The target is a FERM domain-containing protein from Rhabditomorpha, possibly just one domain of it: MRFGSGSYDVRRSEGLNPSLLTTARHEITCTVAFLDGTERQFPVDRHAPGCILLDKVFAHLELVERDFFGLQFLYVLGTKETQKRWLDPCKSIRKQMLCPPFHLSFRVKFYVSDPSKLTEEYTRYHFFLQLRLDILEGRLPSAEGSLALLASYAVQCEFDSLRLSLLGFLS

The starting design is a 77-residue minibinder: MSKKKRKRKRKRAKSKELRIGSRFIDALEENGLWEDYVSAVADESGDEVDEETLVEILARIAKVFRELIEEEEEEEE

The predicted pose of the binder on its target:
């Protein structure tokens, strides 16, 4: 009875590309989008609390000052609108996000008005990346209309020039 | 190119980007733009930034960034 409709079919899971579906039976795979536009998958125990994923993410980023950042995900309220929520480190990931896909975004959670409080170089870098993302995505309040869009494109061009300069520096 | 030489080039590029980001934050603070940015993105209830003000803030941010990049390139000559 491994093959019928309505029964669990382990072979179908094993027949797919293992690199795309490499999740151990007791693990879930969390995909985290970072501020530089990259993504990375983190396997965690299926009963893991949020702090396990957060620890892996901060280790990956080599960030020591953790208090300013969090992992954000979309929560679906039935068939109604989605709501952005921050991953609670003390609660089970599955209880917070309910079902796959487990997609989260690394974002600044607490903005500081005094940037001297950002003492570590990597912390300041991620705040810079967050600023860039906020501008490019139009997340500034009242960022409507063609004029505001044109202004954000002008800022994007300046950031793209920096990226190209850094790439040329490597060659 | 050896792995060591390629790794050193990538480390220098990463270090430059980190420095530019940090200097940009400082430059925004010096121009009062950091507070404008934080106010615009922090969830302060009810207040809308009108489009003309937002465009002005973004234009000033772009100008600060352009000047910083030009300064950085001159220092590398």

The binder's first helix lies against target residues Arg124, Tyr125 and Phe128, its second reaches Tyr111 and Asp134, and its third runs past Leu140 toward Glu158. Throughout, residues numbered above 100 are the target's and the rest are the binder's.

All structures are predicted, and each effect on binding is computed from them rather than measured. Every mutant is compared with the parent sequence, the best design so far.

## Mutant 1

What happens with arginine in place of Lys14, which grazes Tyr122 and Tyr125, and tyrosine in place of Glu17, which hydrogen-bonds to Tyr125 and touches Leu166?

The mutant underperforms badly in silico. Arg14 finds no steady partner, while Tyr17 packs against Tyr125, Leu162 and Leu166 without the hydrogen bond. These small changes hardly explain so large a drop.

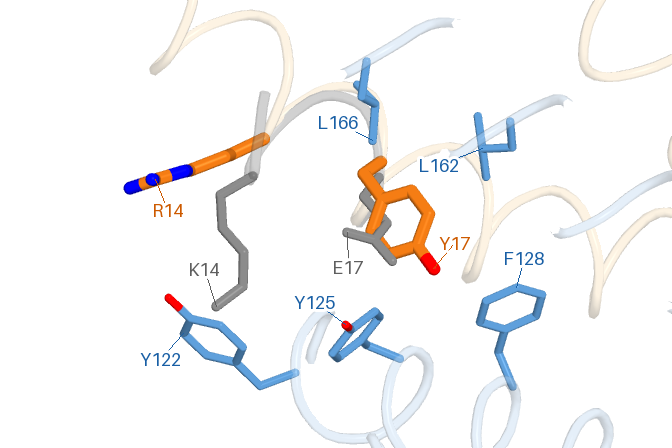
Tyr17 and Arg14 near Tyr122, Tyr125 and Leu166, with old side chains gray, new ones orange and target residues blue. Each close-up shows one of several predicted models, with close polar atoms joined by dashes; the discussion ignores those that don't recur across predictions.

## Mutant 2

Arg10 touches Leu170, Tyr37 hydrogen-bonds to Asp134, Val38 brushes Tyr111, and Leu54 rests on Leu140. How do asparagine, tryptophan, leucine and glutamate fare in their respective places?

The modelled interaction gets weaker. The binder shifts, Trp37 loses Asp134, and Asn10 and Glu54 make no lasting contact. Leu38's packing on Tyr111 apparently cannot compensate.

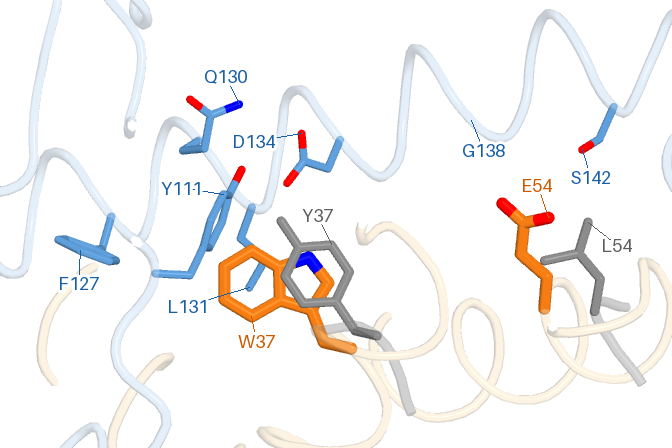
Trp37 and Glu54 with Tyr111, Leu131 and Asp134.

## Mutant 3

Ala13 skims Leu166, Leu58 packs among Ile135, Leu140, Ala151 and Ser152, Ala59 is free, and Ala62 touches Val155. What if they become arginine, glycine, aspartate and valine, respectively?

This mutant is predicted to bind more tightly and becomes the parent sequence. In a shifted pose, Asp59 hydrogen-bonds to Ser142 and the Ala143 backbone, and Val62 packs against Ile135 and Leu149. Arg13 and Gly58 make only glancing contact. Removing the leucine side chain may let the third helix settle against the target's loop, though no edit is tested alone.

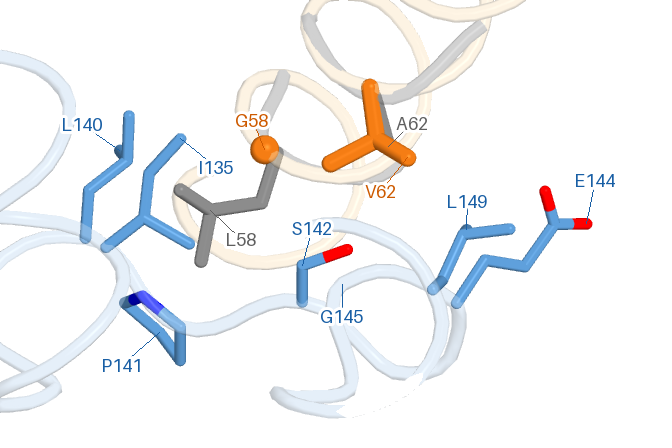
Gly58 and Val62 near Ile135, Leu140 and Leu149, with the earlier binder overlaid on the new pose.

## Mutant 4

Does anything change with alanine in place of Gly21, which just reaches Phe128, and glutamine in place of Glu77, at the free end of the chain?

The pair is predicted to be beneficial, and both edits are carried forward. Ala21 packs against Tyr125 and Phe128, while Gln77 stays unengaged. Alanine is the likelier cause: its methyl group meets two aromatic rings, and it suits a helix better than glycine.

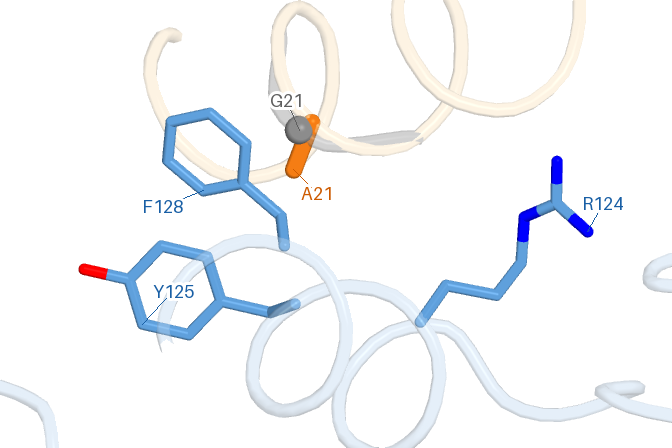
Ala21 with Arg124, Tyr125 and Phe128.

## Mutant 5

Ser22 hydrogen-bonds to Arg124, Glu29 sits by Asp114 and Pro115, and Ala42 touches Tyr111. What follows from asparagine, aspartate and histidine in their respective places, plus phenylalanine in place of Ala21, against Tyr125 and Phe128?

The mutant underperforms in silico. Asn22 and His42 find new hydrogen bonds, but the pose moves, breaking those from Tyr37 to the Leu131 backbone and from Asp59 to Ser142. Phe21 meets the same rings as alanine, so its bulk may displace the binder.

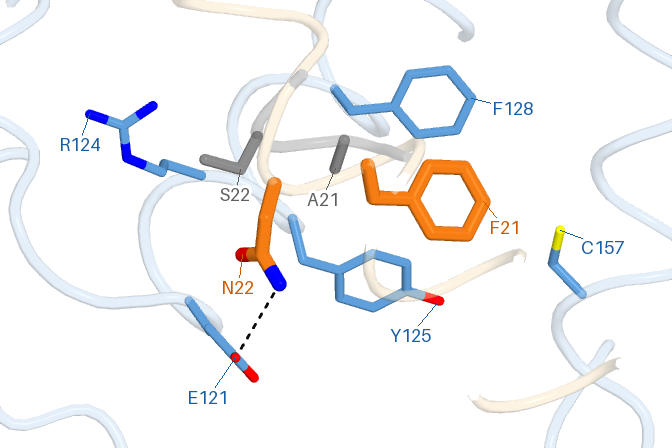
Phe21 and Asn22 with Glu121, Arg124, Tyr125 and Phe128.

## Mutant 6

How about glutamate in place of Lys5, which has no steady partner, and methionine in place of Lys14, at the fringe of Tyr122?

The edits are predicted to be neutral, and the parent sequence stays. Glu5 remains free and Met14 gains Tyr125, a contact probably too peripheral to matter.

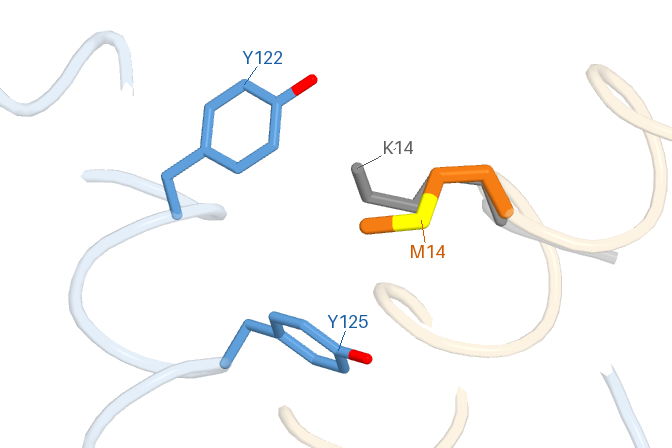
Met14 with Tyr122 and Tyr125.

## Mutant 7

Trp34 hydrogen-bonds to the Val112 backbone and packs against Ser113, Pro115 and Phe127. Phe65 touches Phe128 and Leu149, while Glu51 and Arg66 contribute little contact. What comes of valine in place of Trp34, leucine for Glu51, lysine for Phe65 and aspartate for Arg66?

Predicted binding is far weaker, and no reliable complex emerges. Losing two aromatic anchors is a plausible cause: valine lacks tryptophan's reach and hydrogen-bond donor, and lysine brings charge to a nonpolar patch.

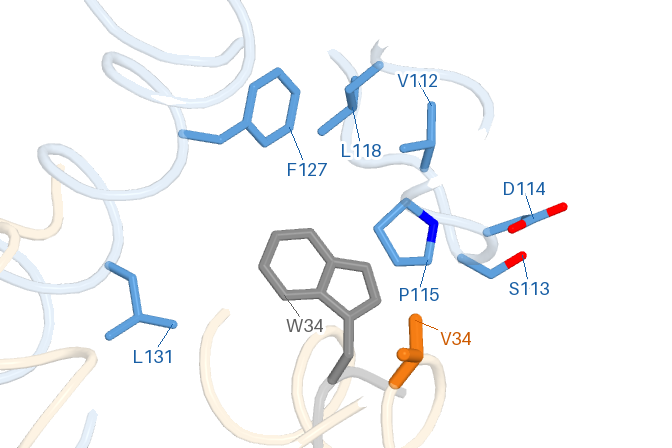
Val34, overlaid on the parent's pose, with Val112, Pro115 and Phe127.

## Mutant 8

Ile25 packs against Pro115 and Arg124, and Glu29 lies near the like-charged Asp114. What do leucine in place of Ile25 and histidine in place of Glu29 do?

The modelled interaction is about as strong as before. Leu25 trades Pro115 for Phe128, and His29 hydrogen-bonds to Asp114. Removing the like-charge pairing brings no evident gain, perhaps because water already screens it.

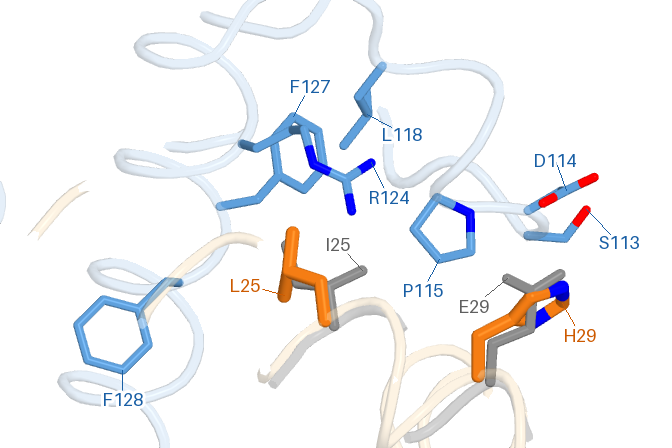
Leu25 and His29 with Asp114, Pro115, Arg124 and Phe128.

## Mutant 9

And if leucine in place of Ile25 comes with leucine in place of Glu17, the hydrogen-bond partner of Tyr125?

In silico, the mutant matches its parent. Leu25 keeps Pro115 and Arg124, while Leu17 only brushes Tyr125. That hydrogen bond seems dispensable, so its loss is a doubtful explanation for mutant 1.

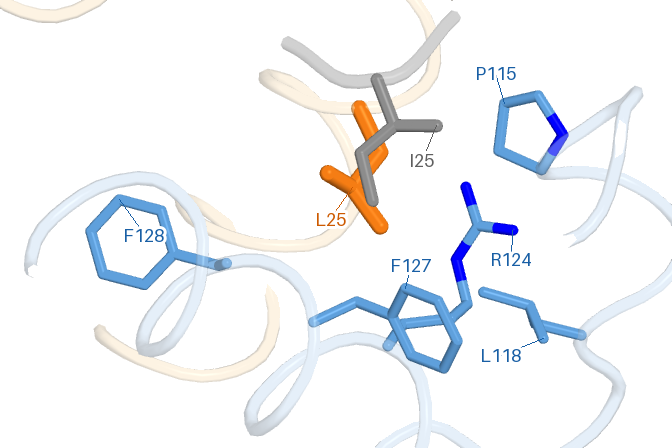
Leu25 with Pro115 and Arg124.

## Mutant 10

What about leucine in place of Ile25 alongside tyrosine in place of Val49, a loop residue now out of contact?

The predicted effect is neutral. Tyr49 finds no partner, and Leu25 packs against Arg124 and Phe128. Either branched isomer appears to serve at position 25.

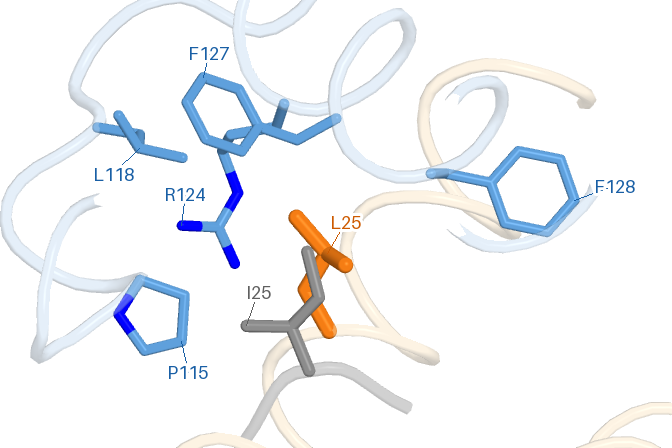
Leu25 with Pro115, Arg124 and Phe128.

## Mutant 11

Ala21 meets Tyr125 and Phe128, Glu35 grazes Ser113, Tyr37 hydrogen-bonds to Asp134 and the Leu131 backbone, and Glu44 is free. How do histidine, phenylalanine, phenylalanine and tyrosine perform in their respective places?

They are predicted to be strongly deleterious, leaving no trustworthy pose to inspect. Phe37 lacks tyrosine's hydrogen-bonding hydroxyl, and His21 may crowd the target's rings, but their shares cannot be separated.

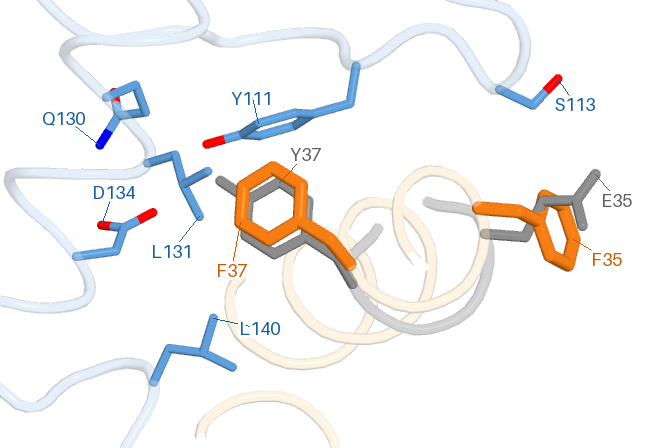
Phe37 and Phe35 with Tyr111, Ser113, Leu131 and Asp134.

## Mutant 12

Leu18 packs against Glu121, Tyr122 and Tyr125, near Ala21 on Tyr125 and Phe128. What results from methionine in place of Leu18 and valine in place of Ala21?

Predicted binding holds level, so neither edit is kept. Both residues retain their partners, suggesting some latitude among modest nonpolar side chains.

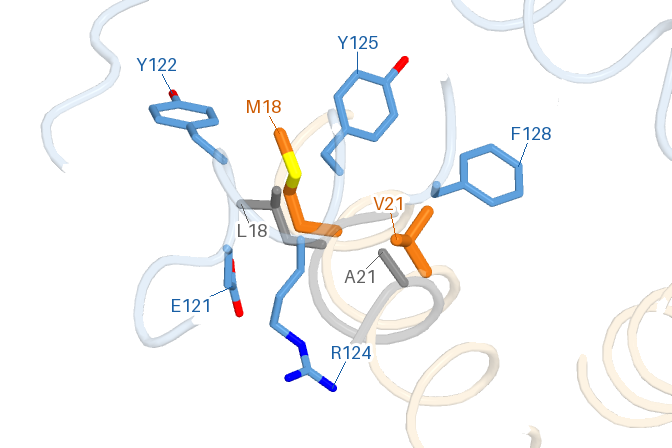
Met18 and Val21 with Glu121, Tyr122, Tyr125 and Phe128.

## Mutant 13

What is the effect of methionine in place of Ile25, on Pro115 and Arg124, and histidine in place of Tyr37, bonded to Leu131 and Asp134?

The modelled interaction gets much weaker. Met25 moves to Phe127 and Phe128, and His37 keeps the Asp134 bond but loses the one to the Leu131 backbone. Histidine may be too short to stand in for tyrosine, although methionine could share the blame.

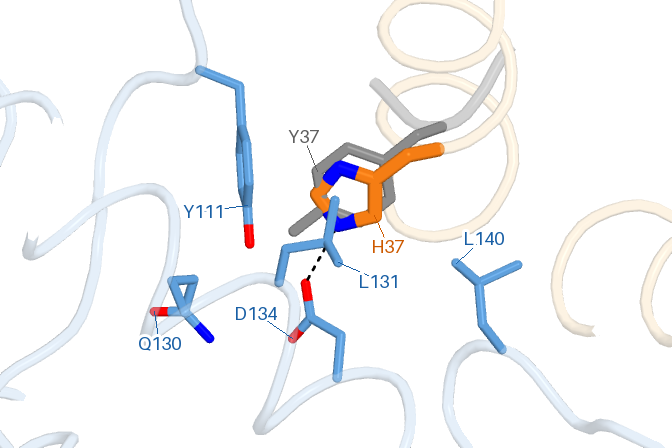
His37 with Tyr111, Leu131, Asp134 and Leu140.

## Mutant 14

Glu44 is free, Leu54 touches Pro141, and Ile61 skims Leu131, Ile135 and Leu140. What happens with aspartate, tyrosine and phenylalanine in their respective places, and glutamate in place of Ala21, facing Tyr125 and Phe128?

The mutant falls far below its parent in silico. Tyr54 and Phe61 touch the target's loop, but the pose shifts and Val55 and Ile57 lose their hold on it. Glu21 presses a charge against two aromatic rings, which is probably costly.

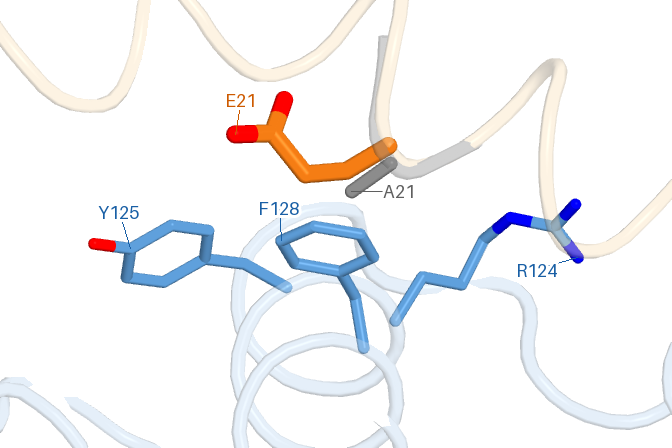
Glu21 with Arg124, Tyr125 and Phe128.

## Mutant 15

Ser22 hydrogen-bonds to Arg124 through both side chain and backbone, while Arg10 is now unengaged. What of methionine in place of Ser22 and lysine in place of Arg10?

This mutant is predicted to bind more weakly. Lys10 stays free, and Met22 packs against Glu121, Arg124 and Tyr125 but forms neither hydrogen bond. Added packing seems a poor substitute for serine's compact polar fit.

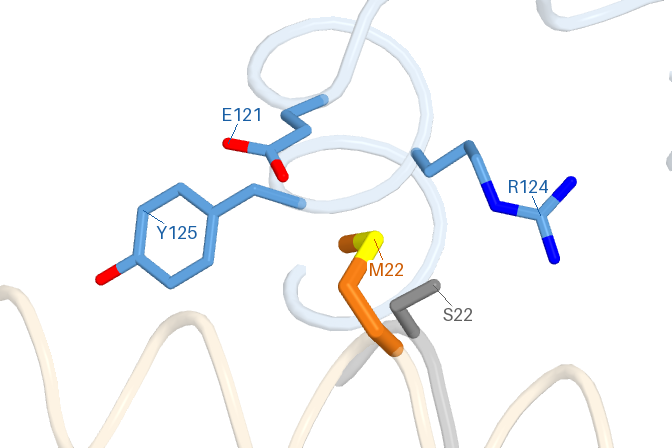
Met22 with Glu121, Arg124 and Tyr125.

## Mutant 16

Lys14 grazes Tyr122, Ser22 bonds to Arg124, Val41 packs against Tyr111 and Arg139, and Asp59 bonds to Ser142 and Ala143. How do valine, glutamine, aspartate and leucine fare in their respective places?

The set is predicted to be severely deleterious. The pose shifts, and although Gln22 still bonds to Arg124, Leu59 loses both loop hydrogen bonds and Tyr37 loses its bond to Leu131. Asp41 bonds to Tyr111 but sits near Asp134, where repulsion may add to the damage.

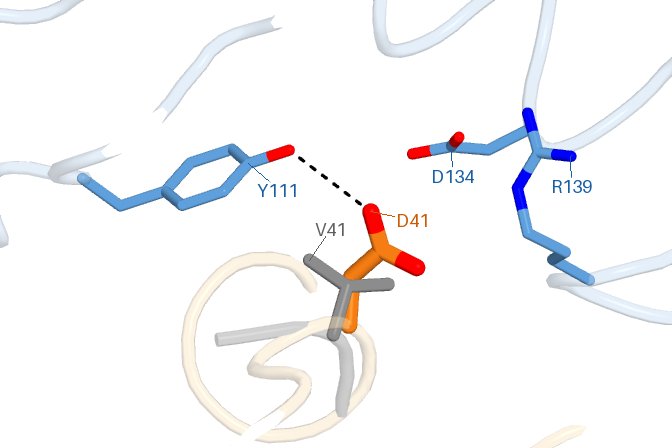
Asp41 with Tyr111, Asp134 and Arg139.

## What the predictions favor

The best design overall is mutant 4, which far outperforms the starting design in silico and has a confidently predicted interface. It carries Arg13, Ala21, Gly58, Asp59, Val62 and Gln77: MSKKKRKRKRKRRKSKELRIASRFIDALEENGLWEDYVSAVADESGDEVDEETLVEIGDRIVKVFRELIEEEEEEEQ

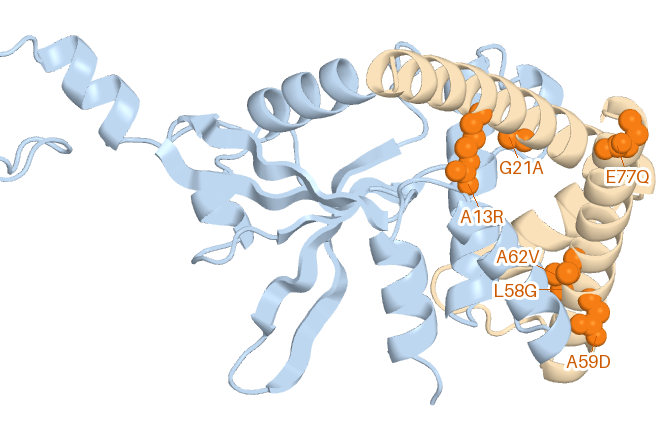
The final complex, with the target pale blue, the binder pale orange and side chains that differ from the start as orange spheres.

On the binder's first helix, the predictions favor a small nonpolar residue at 21 against Tyr125 and Phe128, leucine or methionine at 18, and isoleucine or leucine at 25. Ser22 supplies hydrogen bonds to Arg124, backed by a salt bridge from Asp26 that is never tested.

On the second helix, they favor tryptophan at 34 by Pro115 and Phe127, tyrosine at 37 bridging Leu131 and Asp134, and valine at 41 against Tyr111. On the third, they favor Gly58 and Asp59 beside the target's loop around Ser142, with nonpolar Val62 and Phe65 covering Ile135, Phe128 and Leu149.

The models argue against bulk or charge at 21, longer side chains at 22, an acid at 41, and replacing the aromatics at 34, 37 and 65. Since every mutant combines edits, these preferences remain inferences.